A tyrosine sits on a strand of our target, a WYL domain-containing protein from Hyphomonadaceae, offering a binder both a backbone to pair with and a ring to lean against. Every structure and binding outcome I will describe was computed, and none was measured at the bench.

Here is the target: MQPVIVDAGLVPVSFRKRPADRLDVAIVREAMRERRKMYLDYEDEKGAVSERVIWPFLIAYSEDTRMICAWCELRQDFRHFRTDRVRKAGLLDEKIPERIALLRRRWEERRRQEREVCTENAPDAET

And here is the starting design, a 63-residue minibinder: MIKIIDVEHDGERYRVIIDIDKDGDPEPIAYDLDTGKRFFVVAYDGNVIILDKNMYILLRIEQ

In silico complex, binder last:
Amino acid sequence: MQPVIVDAGLVPVSFRKRPADRLDVAIVREAMRERRKMYLDYEDEKGAVSERVIWPFLIAYSEDTRMICAWCELRQDFRHFRTDRVRKAGLLDEKIPERIALLRRRWEERRRQEREVCTENAPDAET
Amino acid sequence: MIKIIDVEHDGERYRVIIDIDKDGDPEPIAYDLDTGKRFFVVAYDGNVIILDKNMYILLRIEQ
């Protein structure tokens, strides 16, 4: 009988546990699918708690963290919310007033690292 | 279903592994094949975006 090798680098990556999140991202997926706003009670990195309404449009993943990518009505800007810092969340009846694809496109444009395409030349290099 | 995407960009090798559940919801991971460094990653509509720790885009992959 041949043993099944369970530890020879075959640990499935899908079985690694992330740290416990306060928020199950299923509610975020539902909001995006239905194009509905969300309420968040959120604790920032300084421990300050605030309530906001957000327009979620993407979930970003890492080994330790999941991030809600959303437009934040309080800040009037795109924000990223760590799910482990969400104290309370709710799905609202109000619809997100923009198409999700447009929010994603605008977010991508903001998150590109700008390359310097033009630099000042030294004066002795001018034509 | 597991989907694997290997990409080279600026001399760096990346691997993205996407676990798509039965509802069709993707759950991706991304890392540097040479160093093992992990990244943030999003996957939607056949697009994959690899992000740095500050959520700036490093690489966009269209399929």

That tyrosine is target Tyr61. Binder Val41 hydrogen-bonded to it, backbone to backbone, while binder Glu27 and Pro28 rested against it. Binder Phe40, Val42 and Met55 covered a neighbouring patch that included target Leu58, Ala60 and Met67. Other binder residues met a target helix bearing Arg104, Trp107, Glu108 and Arg111. A script chose the replacements, and each variant was built on the best design so far, which I will call the incumbent.

After P26W and Y56D, the predicted interface was less stable. Binder Trp26, on strand 3, gained a backbone hydrogen bond with target Arg29. Loop residue Asp56 traded the tyrosine's packing on target Arg111 for a salt bridge, but lay close to the like charge of target Glu114. The binder shifted, and its Asn54 let go of Arg111. Repulsion and lost packing may have outweighed the new bonds.

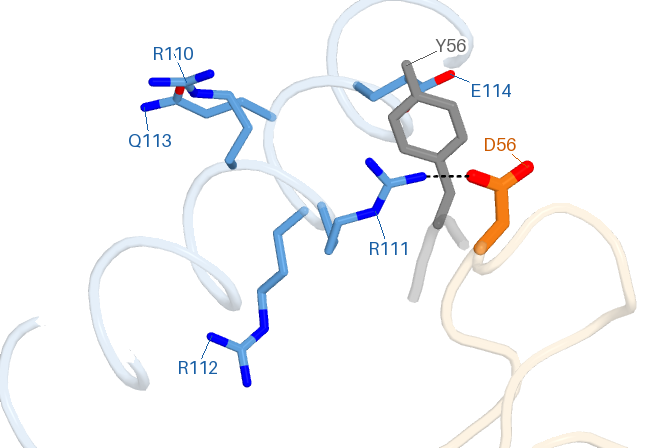
Y56D beside target Arg111 and Glu114, with the old side chain gray, the new one orange and target residues blue. Only one of the repeated predictions is pictured each time, with dashes for its possible hydrogen bonds; only those that persist from model to model count as bonds in the text.

Following D25N and I29S, both on strand 3, the modelled complex was more stable. Binder Asn25 lay against target Arg29 as the aspartate had, and binder position 29 made no lasting contact either way. The pose moved and shed some packing, so the contacts do not explain the gain. This became the incumbent.

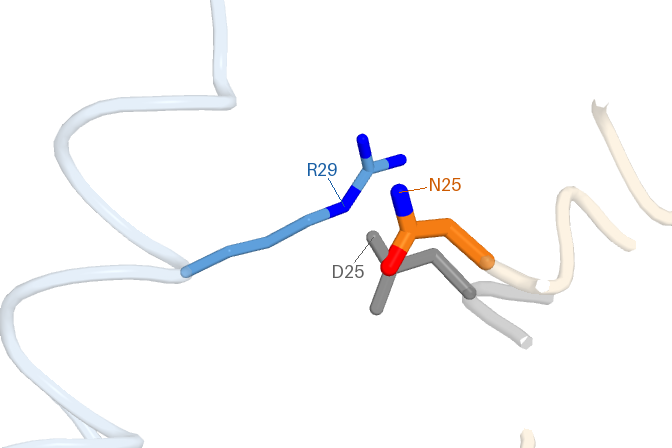
D25N next to target Arg29.

Relative to that incumbent, the loop replacements R38K and M55L did not appreciably alter the predicted association. Binder Lys38 preserved a salt bridge to target Glu63. Binder Leu55 lost the methionine's touch on target Ala60, but kept Met67, His80 and the backbone hydrogen bond with Arg111. Similar chemistry seemed to do a similar job, and the incumbent stayed.

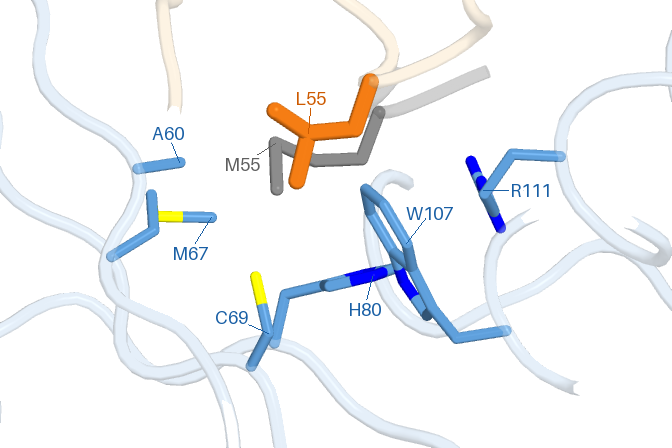
M55L among target Ala60, Met67, His80 and Arg111.

The bottom line on Y44W, L51A, N54Q and M55R was far poorer predicted binding, with no reliable placement of the binder. In the incumbent, Tyr44 had hydrogen-bonded to target Glu108, Leu51 had leaned on target Trp107, and Asn54 had bonded to target Arg111. Putting a charge into binder Met55's largely nonpolar niche may have hurt, but I cannot single it out.

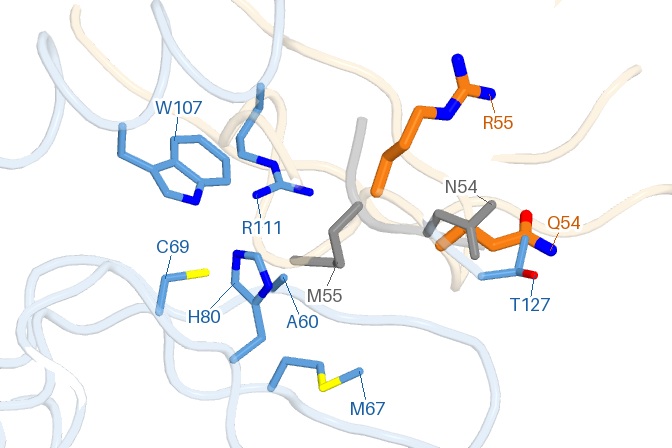
M55R and N54Q laid onto the earlier pose, near target Met67, His80 and Arg111.

If D23Y, P26Q, V42A and M55L were made together, binding was expected to be better. Binder position 23, in a loop, had no steady partner, and position 26 still only grazed the target. On strand 4, Ala42 kept target Leu58 but, like binder Leu55, gave up target Ala60. Meanwhile binder Phe40 reached target Tyr61, and binder Ile49 moved from target Glu108 to Trp107, a more natural partner for a hydrocarbon. Perhaps the smaller alanine let the sheet settle, though nothing isolated it. All four replacements passed into the new incumbent.

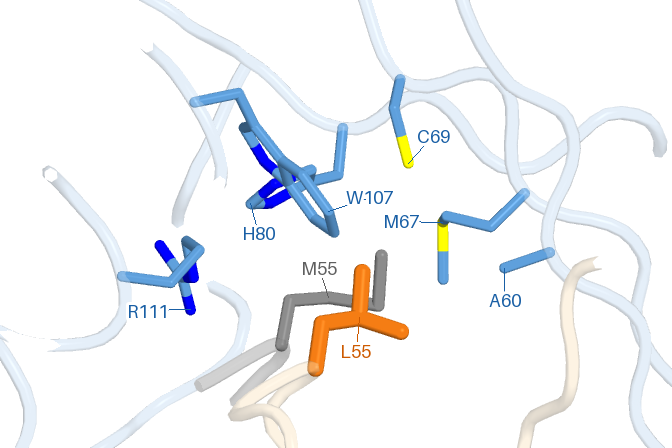
M55L with target Ala60, Met67, His80 and Trp107.

The variant with Q26W and F40S gave a large loss of predicted affinity. Binder Phe40, on strand 4, had spread across target Ala60, Tyr61, Ser62, Thr65 and Met67, whereas serine reached only Ser62. Its hydrogen bond there, and binder Trp26's backbone bonds with target Arg29 and Tyr61, apparently could not repay the uncovered surface.

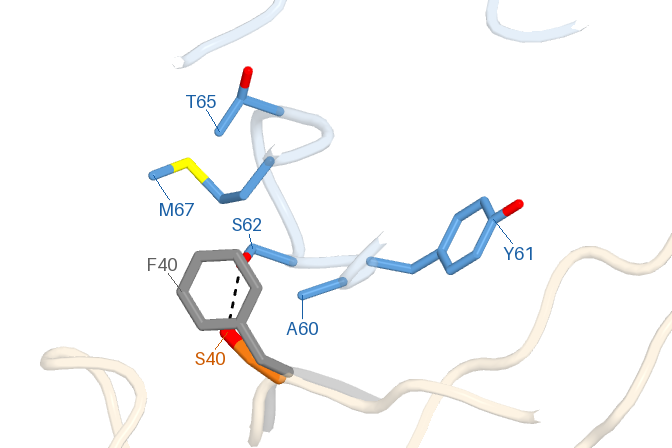
F40S facing target Ala60, Tyr61, Ser62, Thr65 and Met67.

The computed interface after V41D and L55H was far less stable, and no trustworthy pose emerged. Binder Val41 had paired with target Tyr61 through the backbone, but side chains still matter there, since aspartate favors strands much less than valine does. Histidine may also have been too polar for binder Leu55's place against target Met67 and His80.

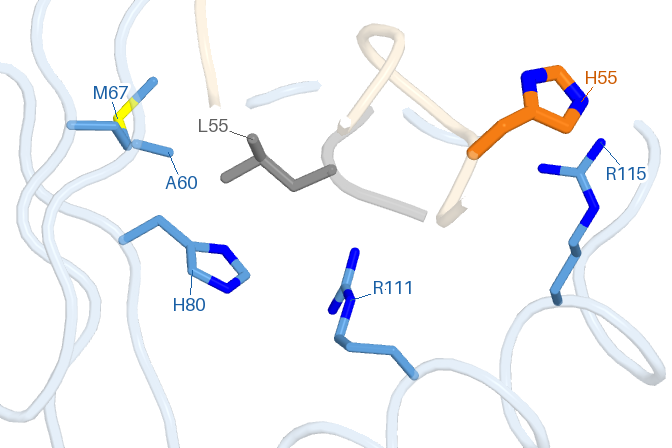
L55H laid onto the earlier pose, near target Met67, His80 and Arg111.

Following F39G, F40N, Y56R and I57H, the predicted complex was much less stable. Binder position 39 remained marginal, and His57 kept the isoleucine's contact with target Glu108. But binder Asn40 merely skimmed the surface that phenylalanine had covered, and Arg56 retained target Arg115 while losing Arg111 and Glu114. The pose shifted, and I suspect both rings were missed.

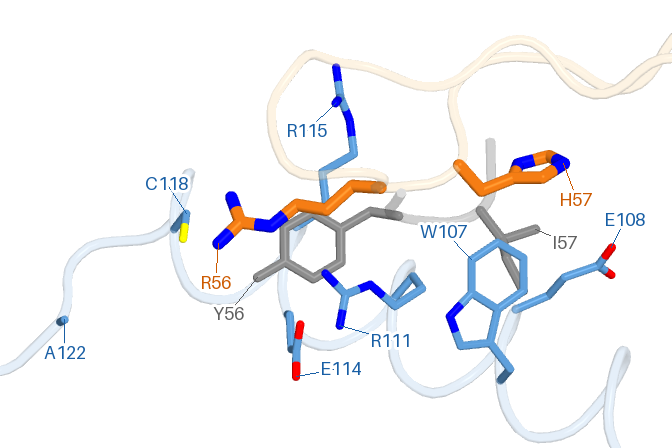
Y56R and I57H alongside target Glu108, Arg111, Glu114 and Arg115.

Relative to the incumbent, E27N, V41D, L51K and L55K greatly weakened the modelled association. The binder could not be placed with confidence, so we have only the old contacts. Its Glu27 had formed a salt bridge with target Arg66, and its two leucines had covered target Trp107, Met67 and His80. Removing a paired charge while adding charges at nonpolar positions was probably a poor trade.

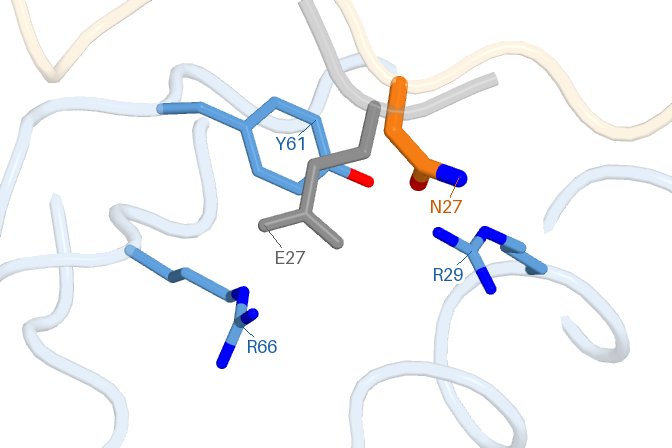
E27N laid onto the earlier pose, by target Arg29, Tyr61 and Arg66.

For R38K and N54D, the bottom line was essentially unchanged predicted binding. Binder Lys38 made a salt bridge with target Glu63, which this incumbent's arginine hardly reached. Binder Asp54 kept the loop's backbone hydrogen bond with target Arg111, suggesting that asparagine was not required. Neither replacement was retained.

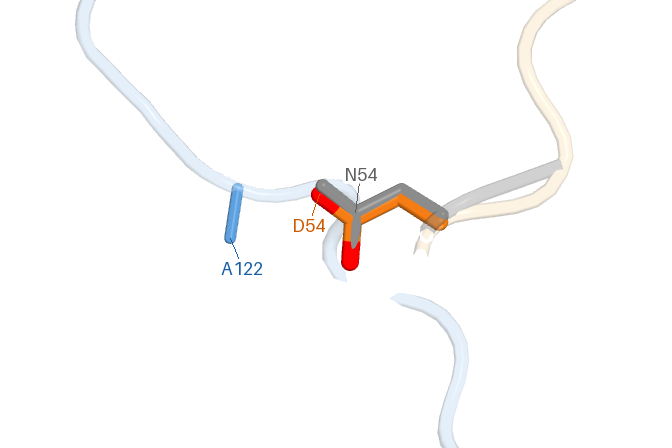
N54D with target Ala122.

With D19V and R38K, binding was expected to be comparable. Binder position 19, on strand 2, had no steady target contact before or after, and Lys38 again paired with target Glu63. Salt bridges in loops often earn little because water competes for both charges, which may be why the incumbent stood.

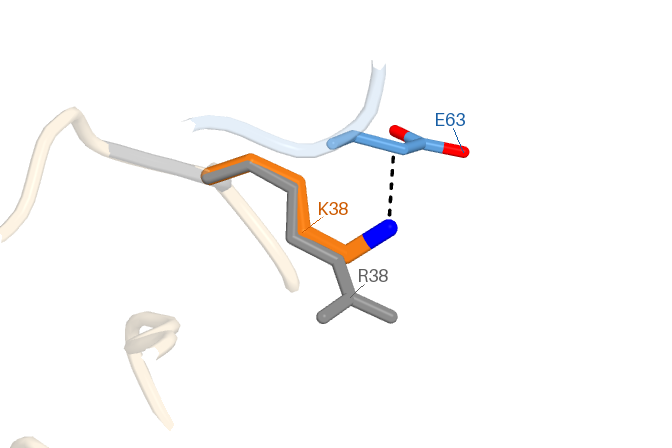
R38K near target Glu63, with the old binder laid onto the new pose.

The variant carrying E27N, Y44L, D45A and I57L showed a steep drop in predicted affinity and had no dependable pose. It removed the binder charges that had paired with target Arg66 and Arg104, along with the tyrosine that had touched target Leu58 and Arg104 and bonded to Glu108. Those losses seem likelier causes than the mild change at binder position 57, beside target Glu108.

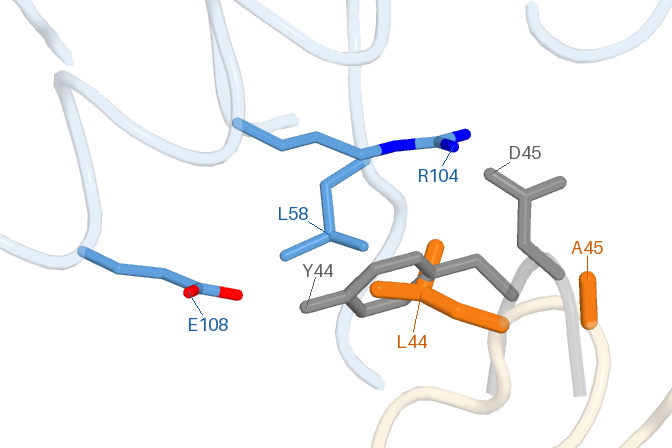
Y44L and D45A laid onto the earlier pose, near target Leu58, Arg104 and Glu108.

After E27N and L55G, the modelled interface was far less stable. Binder Asn27, on strand 3, lost the salt bridge to target Arg66 and scarcely met Tyr61. Binder Gly55, lacking a side chain, left target Met67 and His80 nearly bare, and the backbone bond with Arg111 went too. Either loss could have been costly.

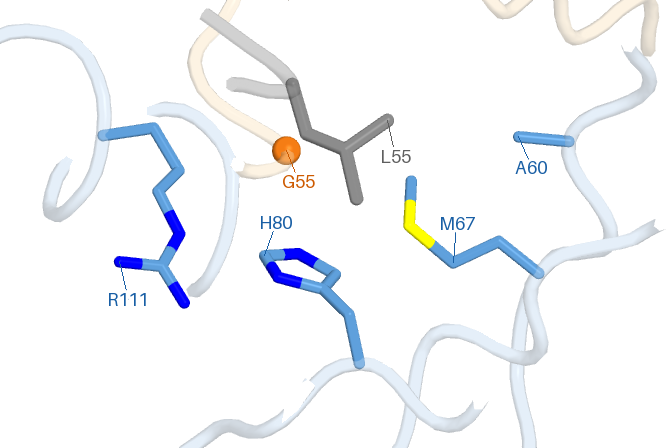
L55G amid target Ala60, Met67, His80 and Arg111.

Following E27I, V41A, A42L and L58A, the computed complex was much less stable, and its geometry was uncertain. Isoleucine could not replace binder Glu27's pairing with target Arg66, and alanine may have loosened the strand beside target Tyr61. Binder Leu42 might have crowded target Leu58. The binder's own Leu58, on strand 6, had only brushed target Arg115.

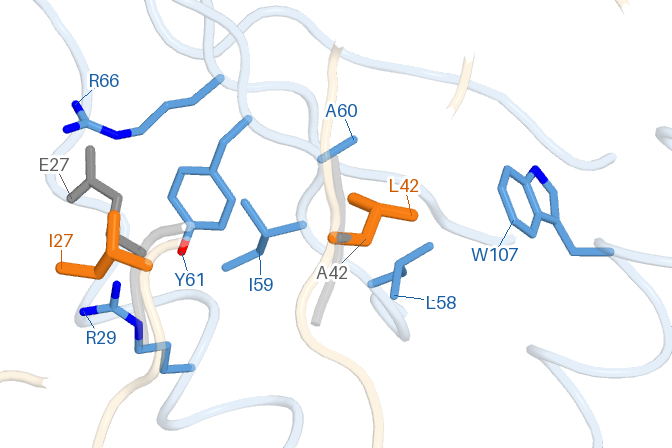
A42L and E27I laid onto the earlier pose, near target Leu58, Ala60, Tyr61 and Arg66.

Compared with the incumbent, R38A and D52T sharply weakened the predicted association. Neither loop position had much target contact before or after. Yet the binder shifted, pairing its Asp6 and Glu8 backbones with target Val6 and Val4, while its Asp45, Asn54 and Leu55 lost target Arg104, Arg111 and His80, respectively. The local contacts do not explain this, though binder Asp52 may have helped shape its loop.

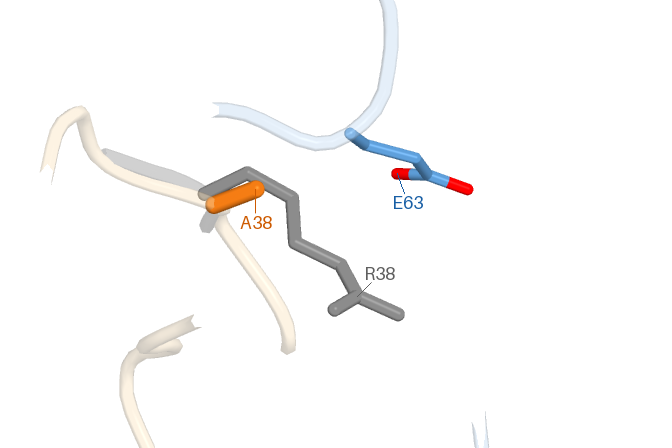
R38A near target Glu63, with the old binder laid onto the new pose.

The verdict on Q26W and R60D was far poorer predicted binding. Binder Trp26 only grazed target Tyr61, while reversing the charge at binder position 60, on strand 6, abolished the salt bridge to target Glu108. The pose moved, and binder Ile49 came off target Trp107. That bridge may have helped hold the sheet against the helix.

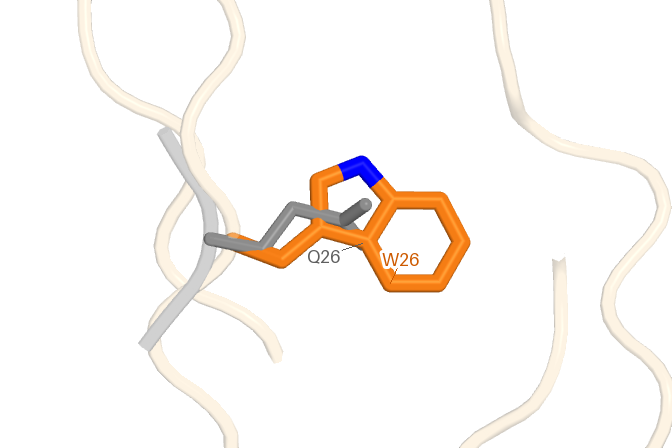
Q26W, with the old binder laid onto the new pose and no target residue close enough to draw.

If F40V and I57Y were made, binding was predicted to be about the same. Binder Val40 kept only target Met67 from the phenylalanine's footprint. In a shifted pose, however, loop residue Tyr57 kept target Glu108, added packing on Arg111 and Arg112, and hydrogen-bonded with Arg112 and Arg115. Gains on the helix may have offset losses on the strands, or nonpolar valine may simply have sufficed. The incumbent remained.

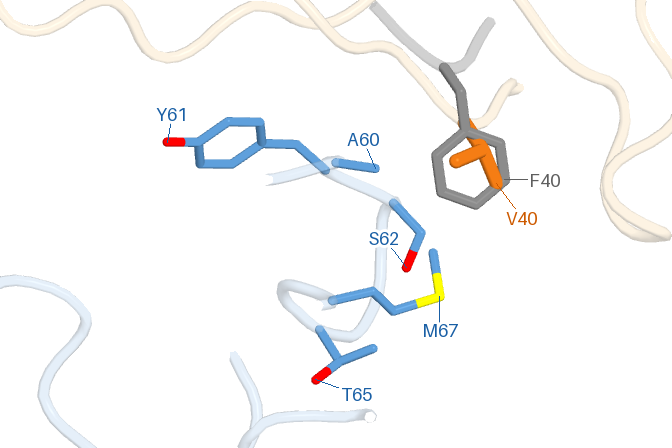
F40V facing target Ala60, Tyr61, Ser62, Thr65 and Met67.

The variant with N25D and P28D, both on strand 3, brought a large loss of predicted affinity. The binder moved, and its Asp25 left target Arg29 for a salt bridge with Arg18. Binder Asp28 still lay against target Tyr61, but a carboxylate probably suited that aromatic neighbour less than proline's rigid, nonpolar ring.

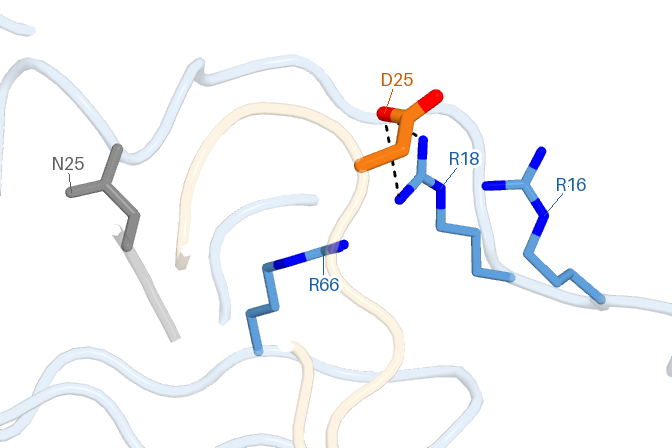
N25D near target Arg16, Arg18 and Arg66, with the old binder laid onto the new pose.

After F39M and I49V, the predicted interface was less stable. Binder position 39, in a loop, still barely reached target Tyr61 and Ser62. On strand 5, binder Val49, one carbon smaller than isoleucine, lost its contact with target Trp107, which seems the likelier cause.

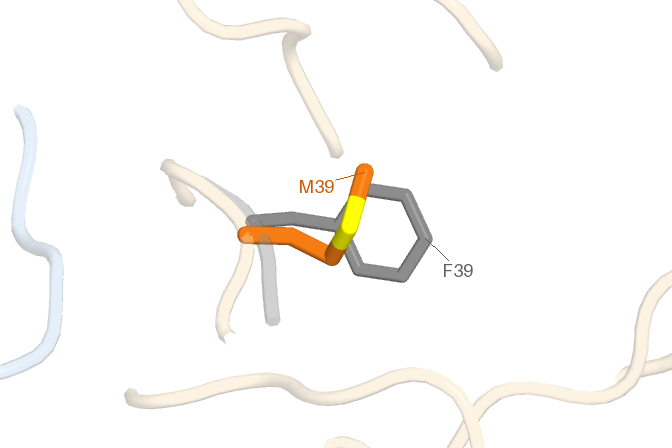
F39M, with no target residue close enough to draw.

So the best design overall carried D23Y, D25N, P26Q, I29S, V42A and M55L. It was predicted to bind better than the start, with a confidently modelled interface.

Here is its sequence: MIKIIDVEHDGERYRVIIDIDKYGNQEPSAYDLDTGKRFFVAAYDGNVIILDKNLYILLRIEQ

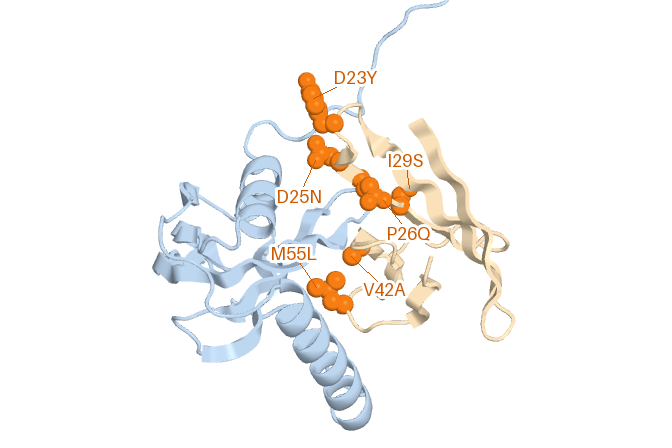
The whole final complex, with the target pale blue, the binder pale orange and side chains that differ from the start as orange spheres.

What, then, does this target want? Replacements always came in groups, so these are inferences. The predictions favored a strand-forming residue at binder position 41 to pair with target Tyr61, supported by binder Pro28 and by binder Glu27 reaching target Arg66. Over the target's Leu58, Met67 and His80, they favored nonpolar binder side chains: phenylalanine at 40, or valine when accompanied by Tyr57, something small at 42, and leucine or methionine at 55.

Along the helix, they favored binder Ile49 and Leu51 against target Trp107, binder Tyr44 and Tyr56 lying on the target's long charged side chains, and complementary charges, with binder Asp45 facing target Arg104 and binder Arg60 facing target Glu108. They disfavored variants that put polar residues at binder positions 40 or 55, glycine at 55, or aspartate at 28, 41 or 56, and variants that stripped the charges paired with target Arg66, Arg104 or Glu108. An extra salt bridge to target Glu63 brought no clear predicted benefit, so keeping the nonpolar surface covered and those established charge pairs intact looked like the better investment.